Recognition of a Mycobacteriales anti-sigma factor antagonist by an antibody Fv

A helical methionine lies at the heart of this site on an anti-sigma factor antagonist from Mycobacteriales, its flexible, nonpolar side chain met by both domains of an antibody Fv. The structures and binding effects described here are inferred by computation, not observed.

Target sequence: MGLIVDLTDVSFLASVGMSVLIEASRRVADVSQFAVVADGPATGRPLTMMGLGETFAIYTDLDAAAAALSGE

Starting Fv: VH: QVQLVQSGGGVVQPRRSLRLSCAASGFTFSDYAMHWVRQAPGKGLEWVAVILLDGGIEYYADSVKGRFTVSRDNSKNTLYLQMNSLRAEDTSVYYCARRRKFVLDDDDDGVILDTWGQGTLVTVSS VL: QPVLTQPPSASGSPGQRVTISCSGSSSNIGGYGVNWYQQLPGTAPKLLIYSNNKRPSGVPDRFSGSKSGTSASLAISGLQSEDEAVYYCAALDFSGGGELVFGGGTKLTVL

Co-folded model of the target and the binder:
């Protein structure tokens, strides 16, 4: 069972949006895997530069995220 | 005891190469993203590059992209900056810096450089 | 030019309060936390304030930070001669594809 948050169409991700992702990750930690899809310079790079990849998995496309959560 | 000790600077001619080293001690090096920041003489700080924990992701400032390569050897607790095709405008003191681990309780967090090396001077002179 | 704008200099007498401004935009200070670094003469920068207003262990409480909209401010109360340094603000910026950006620095002179 996995939750994927797909940010592909999001134009930028600020610090408050990252807090929302962290809260979502915490809420599902006991019952689900959690991953984020982000591939933009205003979404994926801020996530990785701030270190959120240390908290949850970040993928560049939805198929990769779905495969990872399914094939574990 | 957290410490970053730098080496490898010097005077070089334009279009030559130089490799900088940053040796880490007093912490688990492989748990931390590492940055390079430079400062031209009499000028301000300019971000150069970052390398993530396992060395799989690297980002560069536009001014050095394609010429500089950041790398790390976690078994030696050492961060590197390979500088190729050096130009006069690359003349700077180069600092390595450790990014503070992300803390879940900080709502307005950022890229926080909590430990800095002593700096090493690179002079590119014709 | 620096993405974050700071006054090039500031001054105060011992015991006084001084503030240093840092002006940015919605792509940096508006979206991400502001850090401040102190650089004493001839030394490496040192983290002074992080996440707008938080102090690392060992930084005296006479140093404080704040953020409003797209601007940030560093305040130093009880000014001491040892505070003579250059102060840099910094933030993540997404307009250039996700880079760490610094202000131009403010040289503080203690009179």
């Amino acid at each position: 069972m996995g939750l994927i948050v797909d940010l592909t169409d999001v134009s930028f991700l600020a610090s408050v949006g990252m807090s929302v992702l962290i809260e979502a990750s915490r809420r599902v930690a006991d019952v689900s895997q959690f991953a984020v899809v982000a591939d933009g310079p205003a979404t994926g790079r801020p996530l990785t530069m701030m270190g959120l990849g240390e908290t949850f998995a970040i993928y560049t496309d939805l198929d990769a995220a779905a495969a990872a959560l399914s094939g574990e | 005891q957290v410490q970053l000790v730098q080496s490898g600077g010097g005077v070089v001619q334009p279009r030559r190469s130089l490799r900088l080293s940053c040796a880490a001690s007093g912490f688990t090096f492989s748990d931390y993203a590492m940055h390079w920041v430079r400062q031209a003489p009499g000028k301000g700080l300019e971000w150069v590059a970052v390398i993530l924990l396992d060395g799989g992701i690297e980002y560069y400032a536009d001014s050095v992209k394609g010429r500089f390569t950041v790398s790390r050897d976690n078994s030696k607790n050492t961060l590197y900056l390979q500088m190729n095709s050096l130009r006069a405008e690359d003349t700077s003191v180069y600092y390595c810096a450790r990014r503070r681990k992300f803390v879940l309780d900080d709502d307005d967090d950022g890229v926080i450089l909590d430990t800095w090396g002593q700096g090493t001077l690179v002079t590119v002179s014709s | 030019q620096p993405v974050l704008t700071q006054p090039p200099s500031a001054s105060g007498s011992p015991g006084q309060r001084v503030t240093i401004s840092c002006s940015g935009s919605s792509s940096n200070i508006g979206g991400y936390g502001v850090n401040w670094y102190q650089q004493l003469p001839g030394t490496a920068p040192k983290l002074l304030i992080y996440s707008n207003n938080k102090r690392p262990s060992g930084v005296p409480d006479r140093f404080s930070g704040s953020k409003s909209g797209t601007s940030a401010s560093l305040a130093i109360s009880g000014l001491q001669s040892e505070d003579e340094a250059v102060y840099y603000c910094a933030a993540l910026d997404f307009s250039g594809g996700g880079e760490l950006v610094f202000g131009g620095g403010t040289k503080l002179t203690v009179l």

Numbering runs sequentially along each chain rather than by an antibody scheme. Antibody residues are marked VH or VL, and unmarked residues, including that methionine, Met49, belong to the target. Each mutant is compared with the parent sequence, the best design at that point.

1. With VH L53F, predicted binding is reduced. This CDR-H2 position rests against Glu54 as either leucine or phenylalanine, while VH Phe102 shifts from Gly51 to Met50. A larger, rigid ring may offer little beside a charged glutamate, though the contacts give no clear cause.

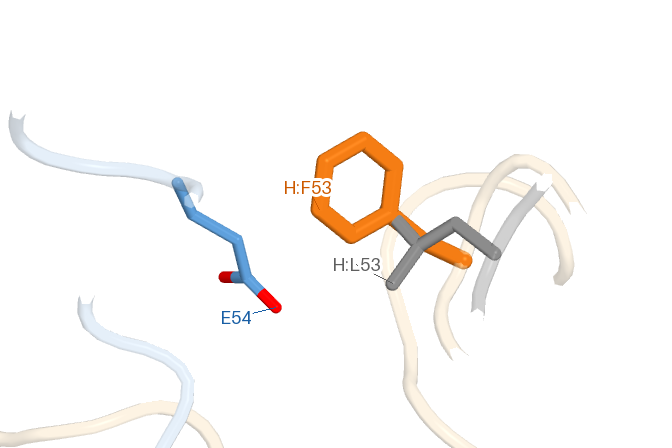
VH L53F beside Glu54, with the old side chain in gray, the new one in orange and the target in blue. Here and below, any dashes link polar atoms that lie close in one sampled model; some don't hold up in repeat predictions, and the text doesn't count them.

2. VL F94W is predicted to be tolerated. In CDR-L3, tryptophan covers Phe12 and Ala42 just as phenylalanine does, suggesting that these loop residues accept either aromatic partner. With no clear gain, the parent sequence stands.

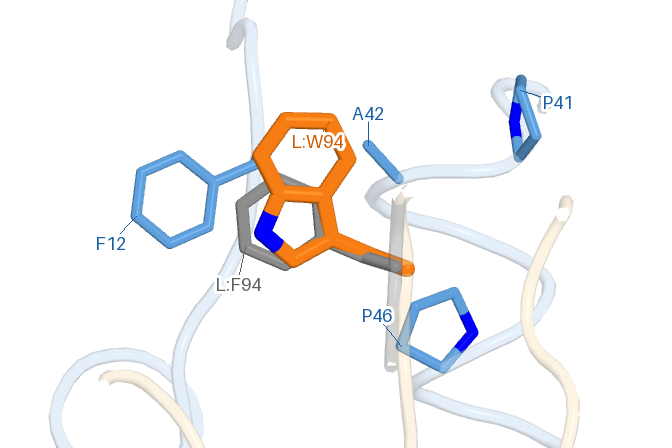
VL F94W with Phe12, Pro41, Ala42 and Pro46.

3. The mutant combining VH Y59T and VL G97K is far less likely to bind, by the model. In the parent sequence, VH Tyr59 of CDR-H2 lies against Arg45 and Met49 and hydrogen-bonds to Thr48, while the VL Gly97 backbone in CDR-L3 bonds to Arg45. The mutant cannot be placed reliably. Either losing the ring or bringing a lysine near Arg45 could be responsible.

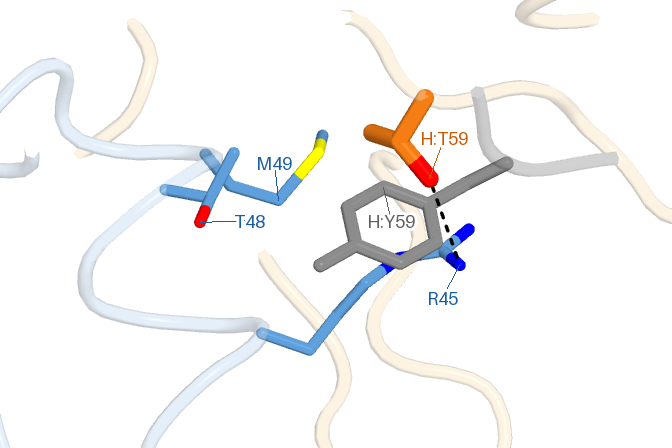
VH Y59T with Arg45, Thr48 and Met49.

4. Together, VH L52A and VL G31V are predicted to be damaging. VH Leu52 in CDR-H2 only grazes Thr48, whereas VL Gly31 in CDR-L1 forms a main-chain hydrogen bond with Ser15. A branched valine might hinder that approach, but the mutant's structure is uncertain and the two effects cannot be separated.

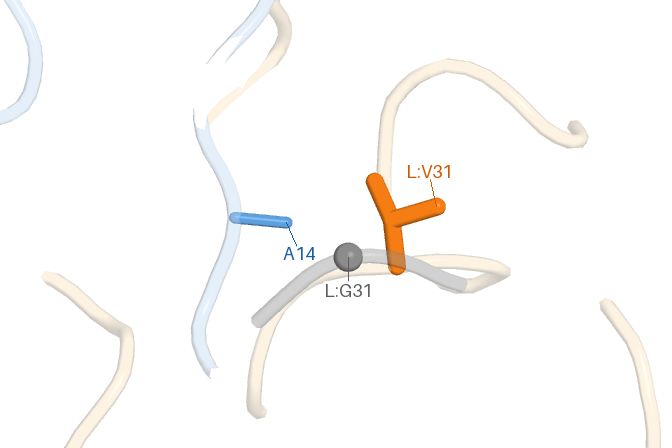
VL G31V beside Ala14.

5. With VL G98I in CDR-L3, the modelled interface deteriorates. Glycine's backbone hydrogen bond to Arg45 gives way to side-chain packing against Arg45, Pro46 and Met49. Meanwhile, VH Trp47 leaves Met49 and VH Tyr59 loses its bond to Thr48. The added bulk seems to disturb more than it contributes.

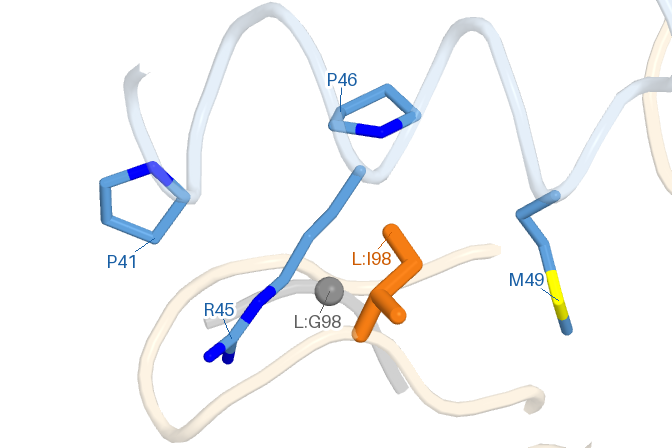
VL G98I with Pro41, Arg45, Pro46 and Met49.

6. VH R99L reduces predicted binding. This CDR-H3 arginine forms a salt bridge with Glu54 and a hydrogen bond to the Met49 backbone. Leucine can make neither, and its new contact with Met50 appears to be poor compensation. Even a methionine-rich patch has polar groups that need partners.

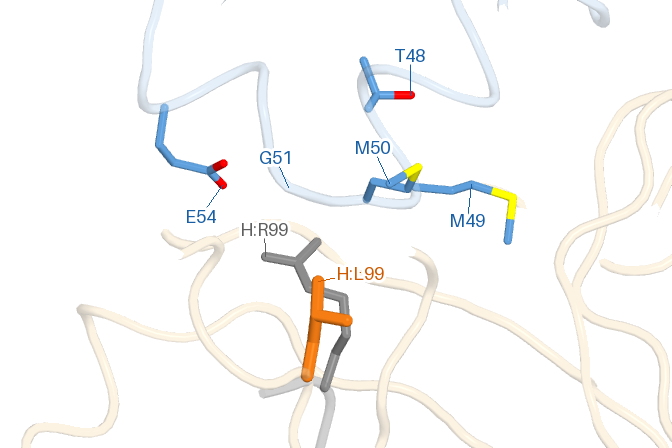
VH R99L with Met49, Met50 and Glu54.

7. VL L100I leaves predicted binding unchanged and is not retained. Both isomers merely brush Met49 from CDR-L3, so moving the side-chain branch probably alters little that the target encounters.

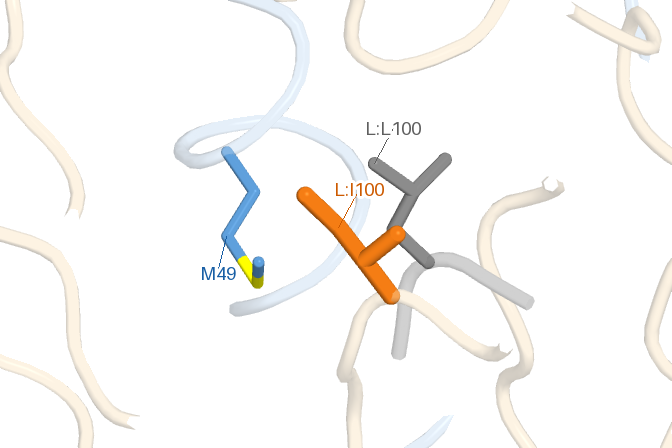
VL L100I beside Met49.

8. VH D107S is predicted to be tolerated. Neither aspartate nor serine makes a lasting target contact from this CDR-H3 position, and VL Tyr32 slips from Ala14 at no evident cost. The parent sequence is kept.

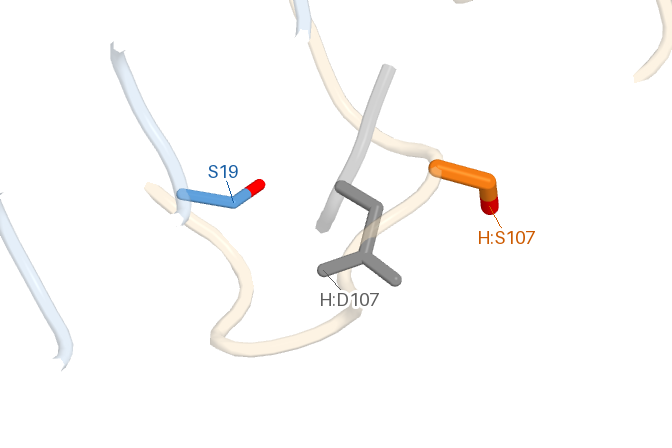
VH D107S with Ser19.

9. VH R99Y makes the Fv less likely to bind, by the model. No dependable arrangement emerges to show what replaces the arginine's bonds to Glu54 and the Met49 backbone. Tyrosine can donate a hydrogen bond but, like leucine, is uncharged, which suggests that the salt bridge matters.

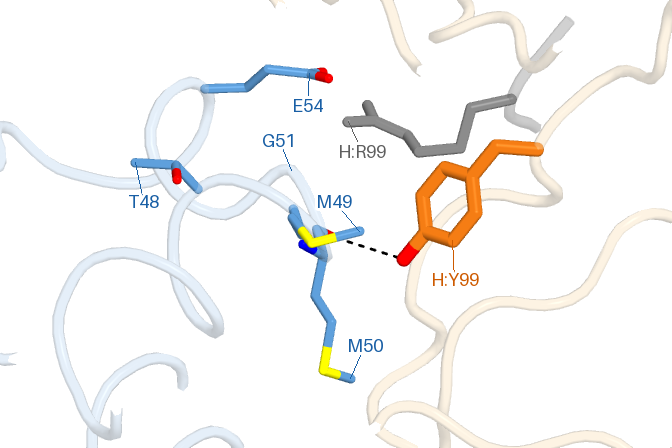
VH R99Y with Met49, Met50 and Glu54.

10. When VH D107G is paired with VL F94W, predicted binding is improved, and both enter the parent sequence. VH Gly107 stays clear of the target, and VL Trp94 keeps the contacts with Phe12 and Ala42. Elsewhere, VH Val50 reaches Met49 and VL Tyr32 settles against Leu13, although VH Arg99 loses its bond to the Met49 backbone. Since VL F94W alone is neutral, the glycine probably contributes, by itself or with the tryptophan, perhaps by letting CDR-H3 bend differently.

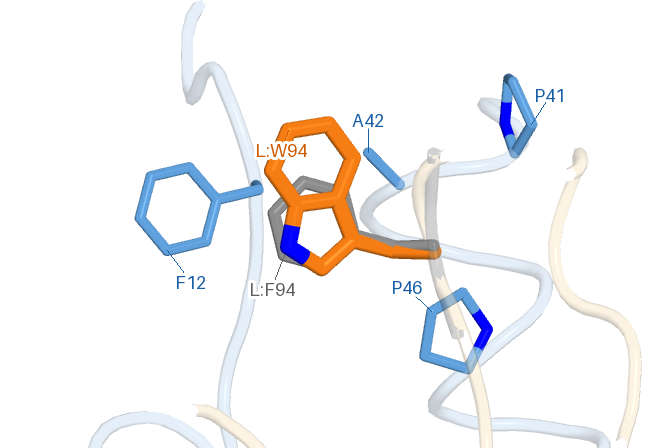
VL F94W with Phe12, Pro41, Ala42 and Pro46.

11. With VL G31Q and VL Y32L in CDR-L1, the modelled interface deteriorates. Glutamine still hydrogen-bonds to Ser15 and also reaches Phe12. Leucine keeps Met50 and gains Met18, but gives up tyrosine's packing against Leu13, Ala14 and Pro46 and its bond to the Leu13 backbone. VH Asp109 also loses its bond to Ser15. These losses may outweigh the gains, though neither mutation can be singled out.

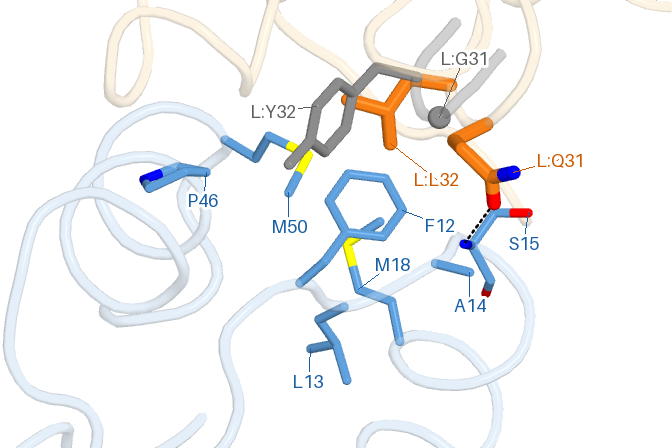
VL G31Q and VL Y32L with Phe12, Leu13, Ala14, Ser15, Met18, Pro46 and Met50.

12. VL L92R is predicted to be severely damaging. The CDR-L3 leucine nestles against Pro46, Met49 and Met50, and the mutant yields no trustworthy complex. A long, charged side chain would probably crowd this nonpolar patch and shed its water without finding a countercharge.

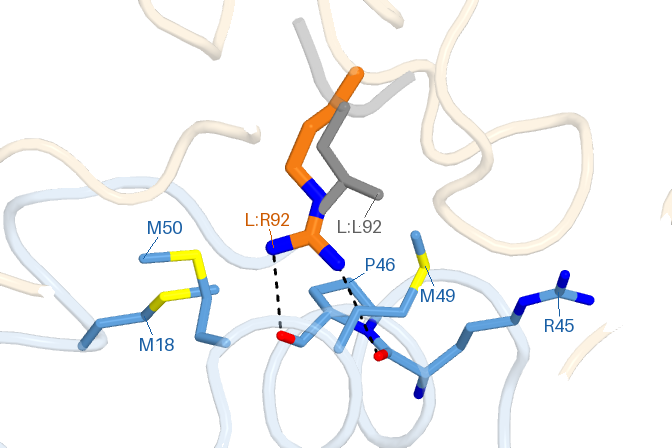
VL L92R with Met18, Arg45, Pro46, Met49 and Met50.

13. Predicted binding is reduced by VL G31L. The backbone bonds to Ser15 survive, and leucine adds contacts with Phe12 and Ala14. However, VL Trp94 loses Phe12, and VL Tyr32 no longer rests on Leu13 or Ala14. A side chain here seems to compete with its aromatic neighbours, a reading compatible with the valine and glutamine mutants.

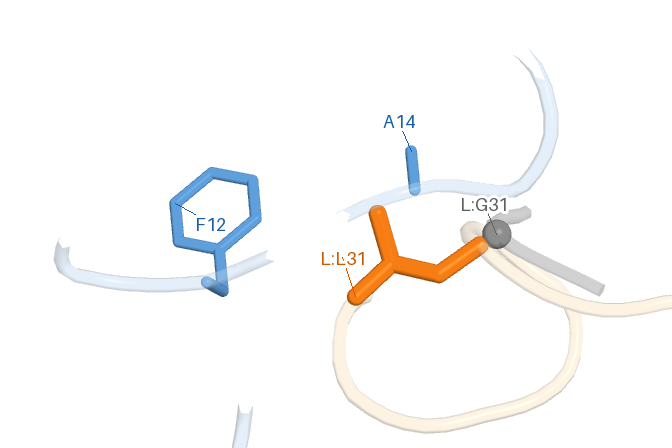
VL G31L beside Phe12 and Ala14.

14. The CDR-H3 mutant bearing VH K101H and VH V111G is much less likely to bind, by the model. VH Lys101 only skims Glu54, whereas VH Val111 presses against Met49 and Met50. Removing the valine side chain could leave a cavity or loosen the loop, but the mutant's position is unresolved and the histidine may share responsibility.

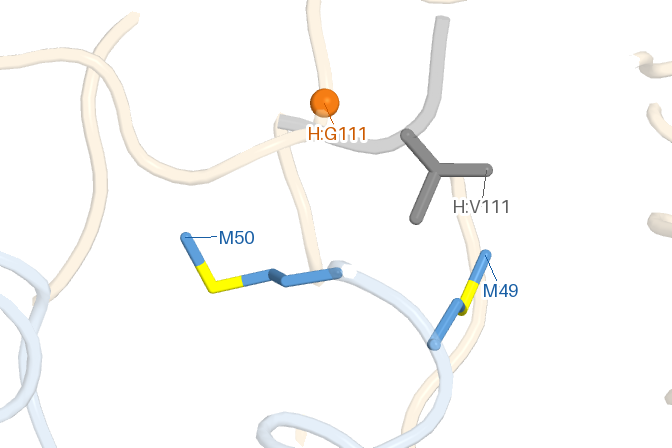
VH V111G with Met49 and Met50.

15. VL Y32W is predicted to be damaging. Tryptophan retains tyrosine's packing partners and extends to Ser15 and Met18, but the hydrogen bond to the Leu13 backbone disappears, as does that between VH Tyr59 and Thr48. Leucine here also forfeits the Leu13 bond, suggesting that a well-placed hydroxyl is worth more than extra surface.

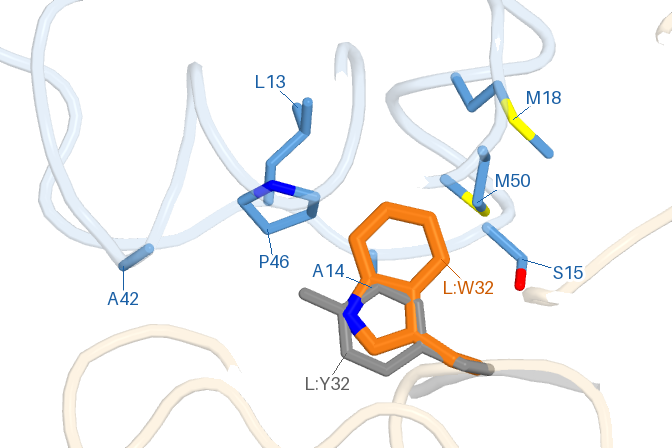
VL Y32W with Leu13, Ala14, Ser15, Met18, Pro46 and Met50.

16. With VH G107W, the modelled interface improves, and the mutation joins the parent sequence. Where glycine makes no persistent contact, tryptophan lies along the helical face formed by Ser15, Met18, Ser19 and Ile22. Its broad ring apparently covers surface that aspartate, serine and glycine leave unused, enough to offset the loss of contact between VH Val111 and Met50.

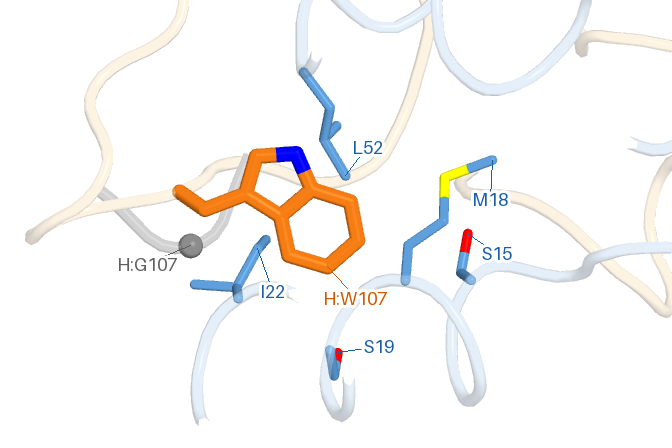
VH G107W with Ser15, Met18, Ser19, Ile22 and Leu52.

17. VL E99L is predicted to be advantageous and is retained. The CDR-L3 glutamate has only glancing contact with Arg45, and leucine lightly meets Arg45 and Met49, which explains little. The benefit may be indirect: VH Val111 regains Met50, and VL Gly98 forms a main-chain hydrogen bond with Pro41.

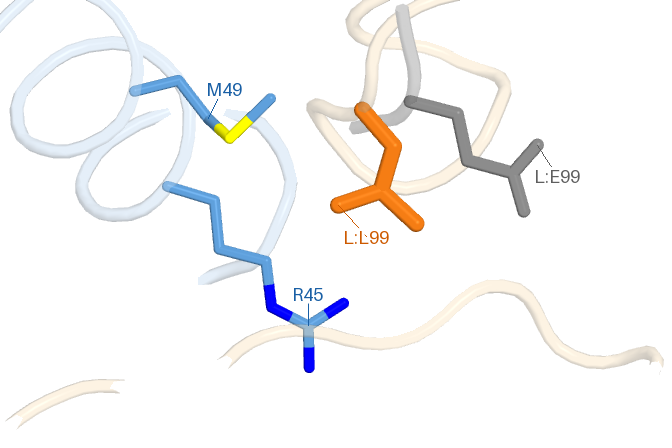
VL E99L with Arg45 and Met49.

The best design differs from the start by VH D107W (reached through glycine), VL F94W and VL E99L. Its predicted binding is greatly improved, and its interface is modelled with confidence.

Final Fv: VH: QVQLVQSGGGVVQPRRSLRLSCAASGFTFSDYAMHWVRQAPGKGLEWVAVILLDGGIEYYADSVKGRFTVSRDNSKNTLYLQMNSLRAEDTSVYYCARRRKFVLDDWDDGVILDTWGQGTLVTVSS VL: QPVLTQPPSASGSPGQRVTISCSGSSSNIGGYGVNWYQQLPGTAPKLLIYSNNKRPSGVPDRFSGSKSGTSASLAISGLQSEDEAVYYCAALDWSGGGLLVFGGGTKLTVL

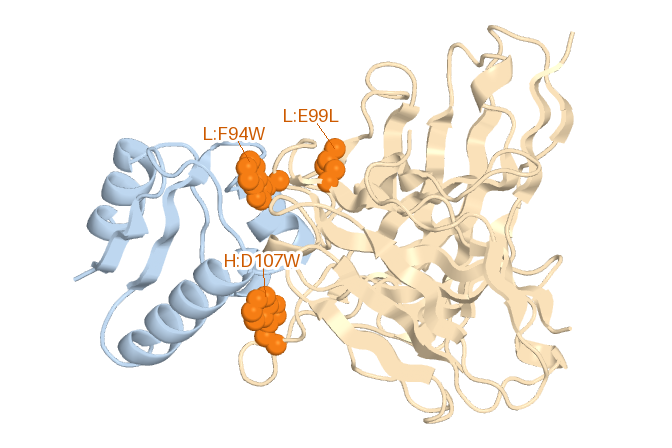
The final complex, with the target in pale blue, the Fv in pale orange and the side chains that differ from the start as orange spheres.

The predictions favor a nonpolar enclosure for Pro46, Met49 and Met50. Aliphatic VL Leu92 and VH Val111 meet both methionines, while VH His35, VH Trp47, VH Val50 and VH Tyr59 surround Met49. Large hydrophobic side chains extend the interface: VH Trp107 along the helix from Ser15 to Ile22, VH Phe102 and VH Leu104 around Ile22 and Thr55, and an aromatic ring at VL 94 against Phe12 and Ala42. At the margin, leucine is preferred to glutamate at VL 99.

The favored polar partners are a positive VH Arg99 for Glu54 and VL Tyr32 for the Leu13 backbone, with VH Asp105 paired to Arg26 in the model though never varied. Glycine suits VL 31 and VL 98, where the main chain makes the hydrogen bonds. The predictions discourage placing charge against the methionine patch, adding bulk at those glycines or at VH 53, and trading a hydrogen bond or salt bridge for a larger or greasier side chain at VL 32 or VH 99.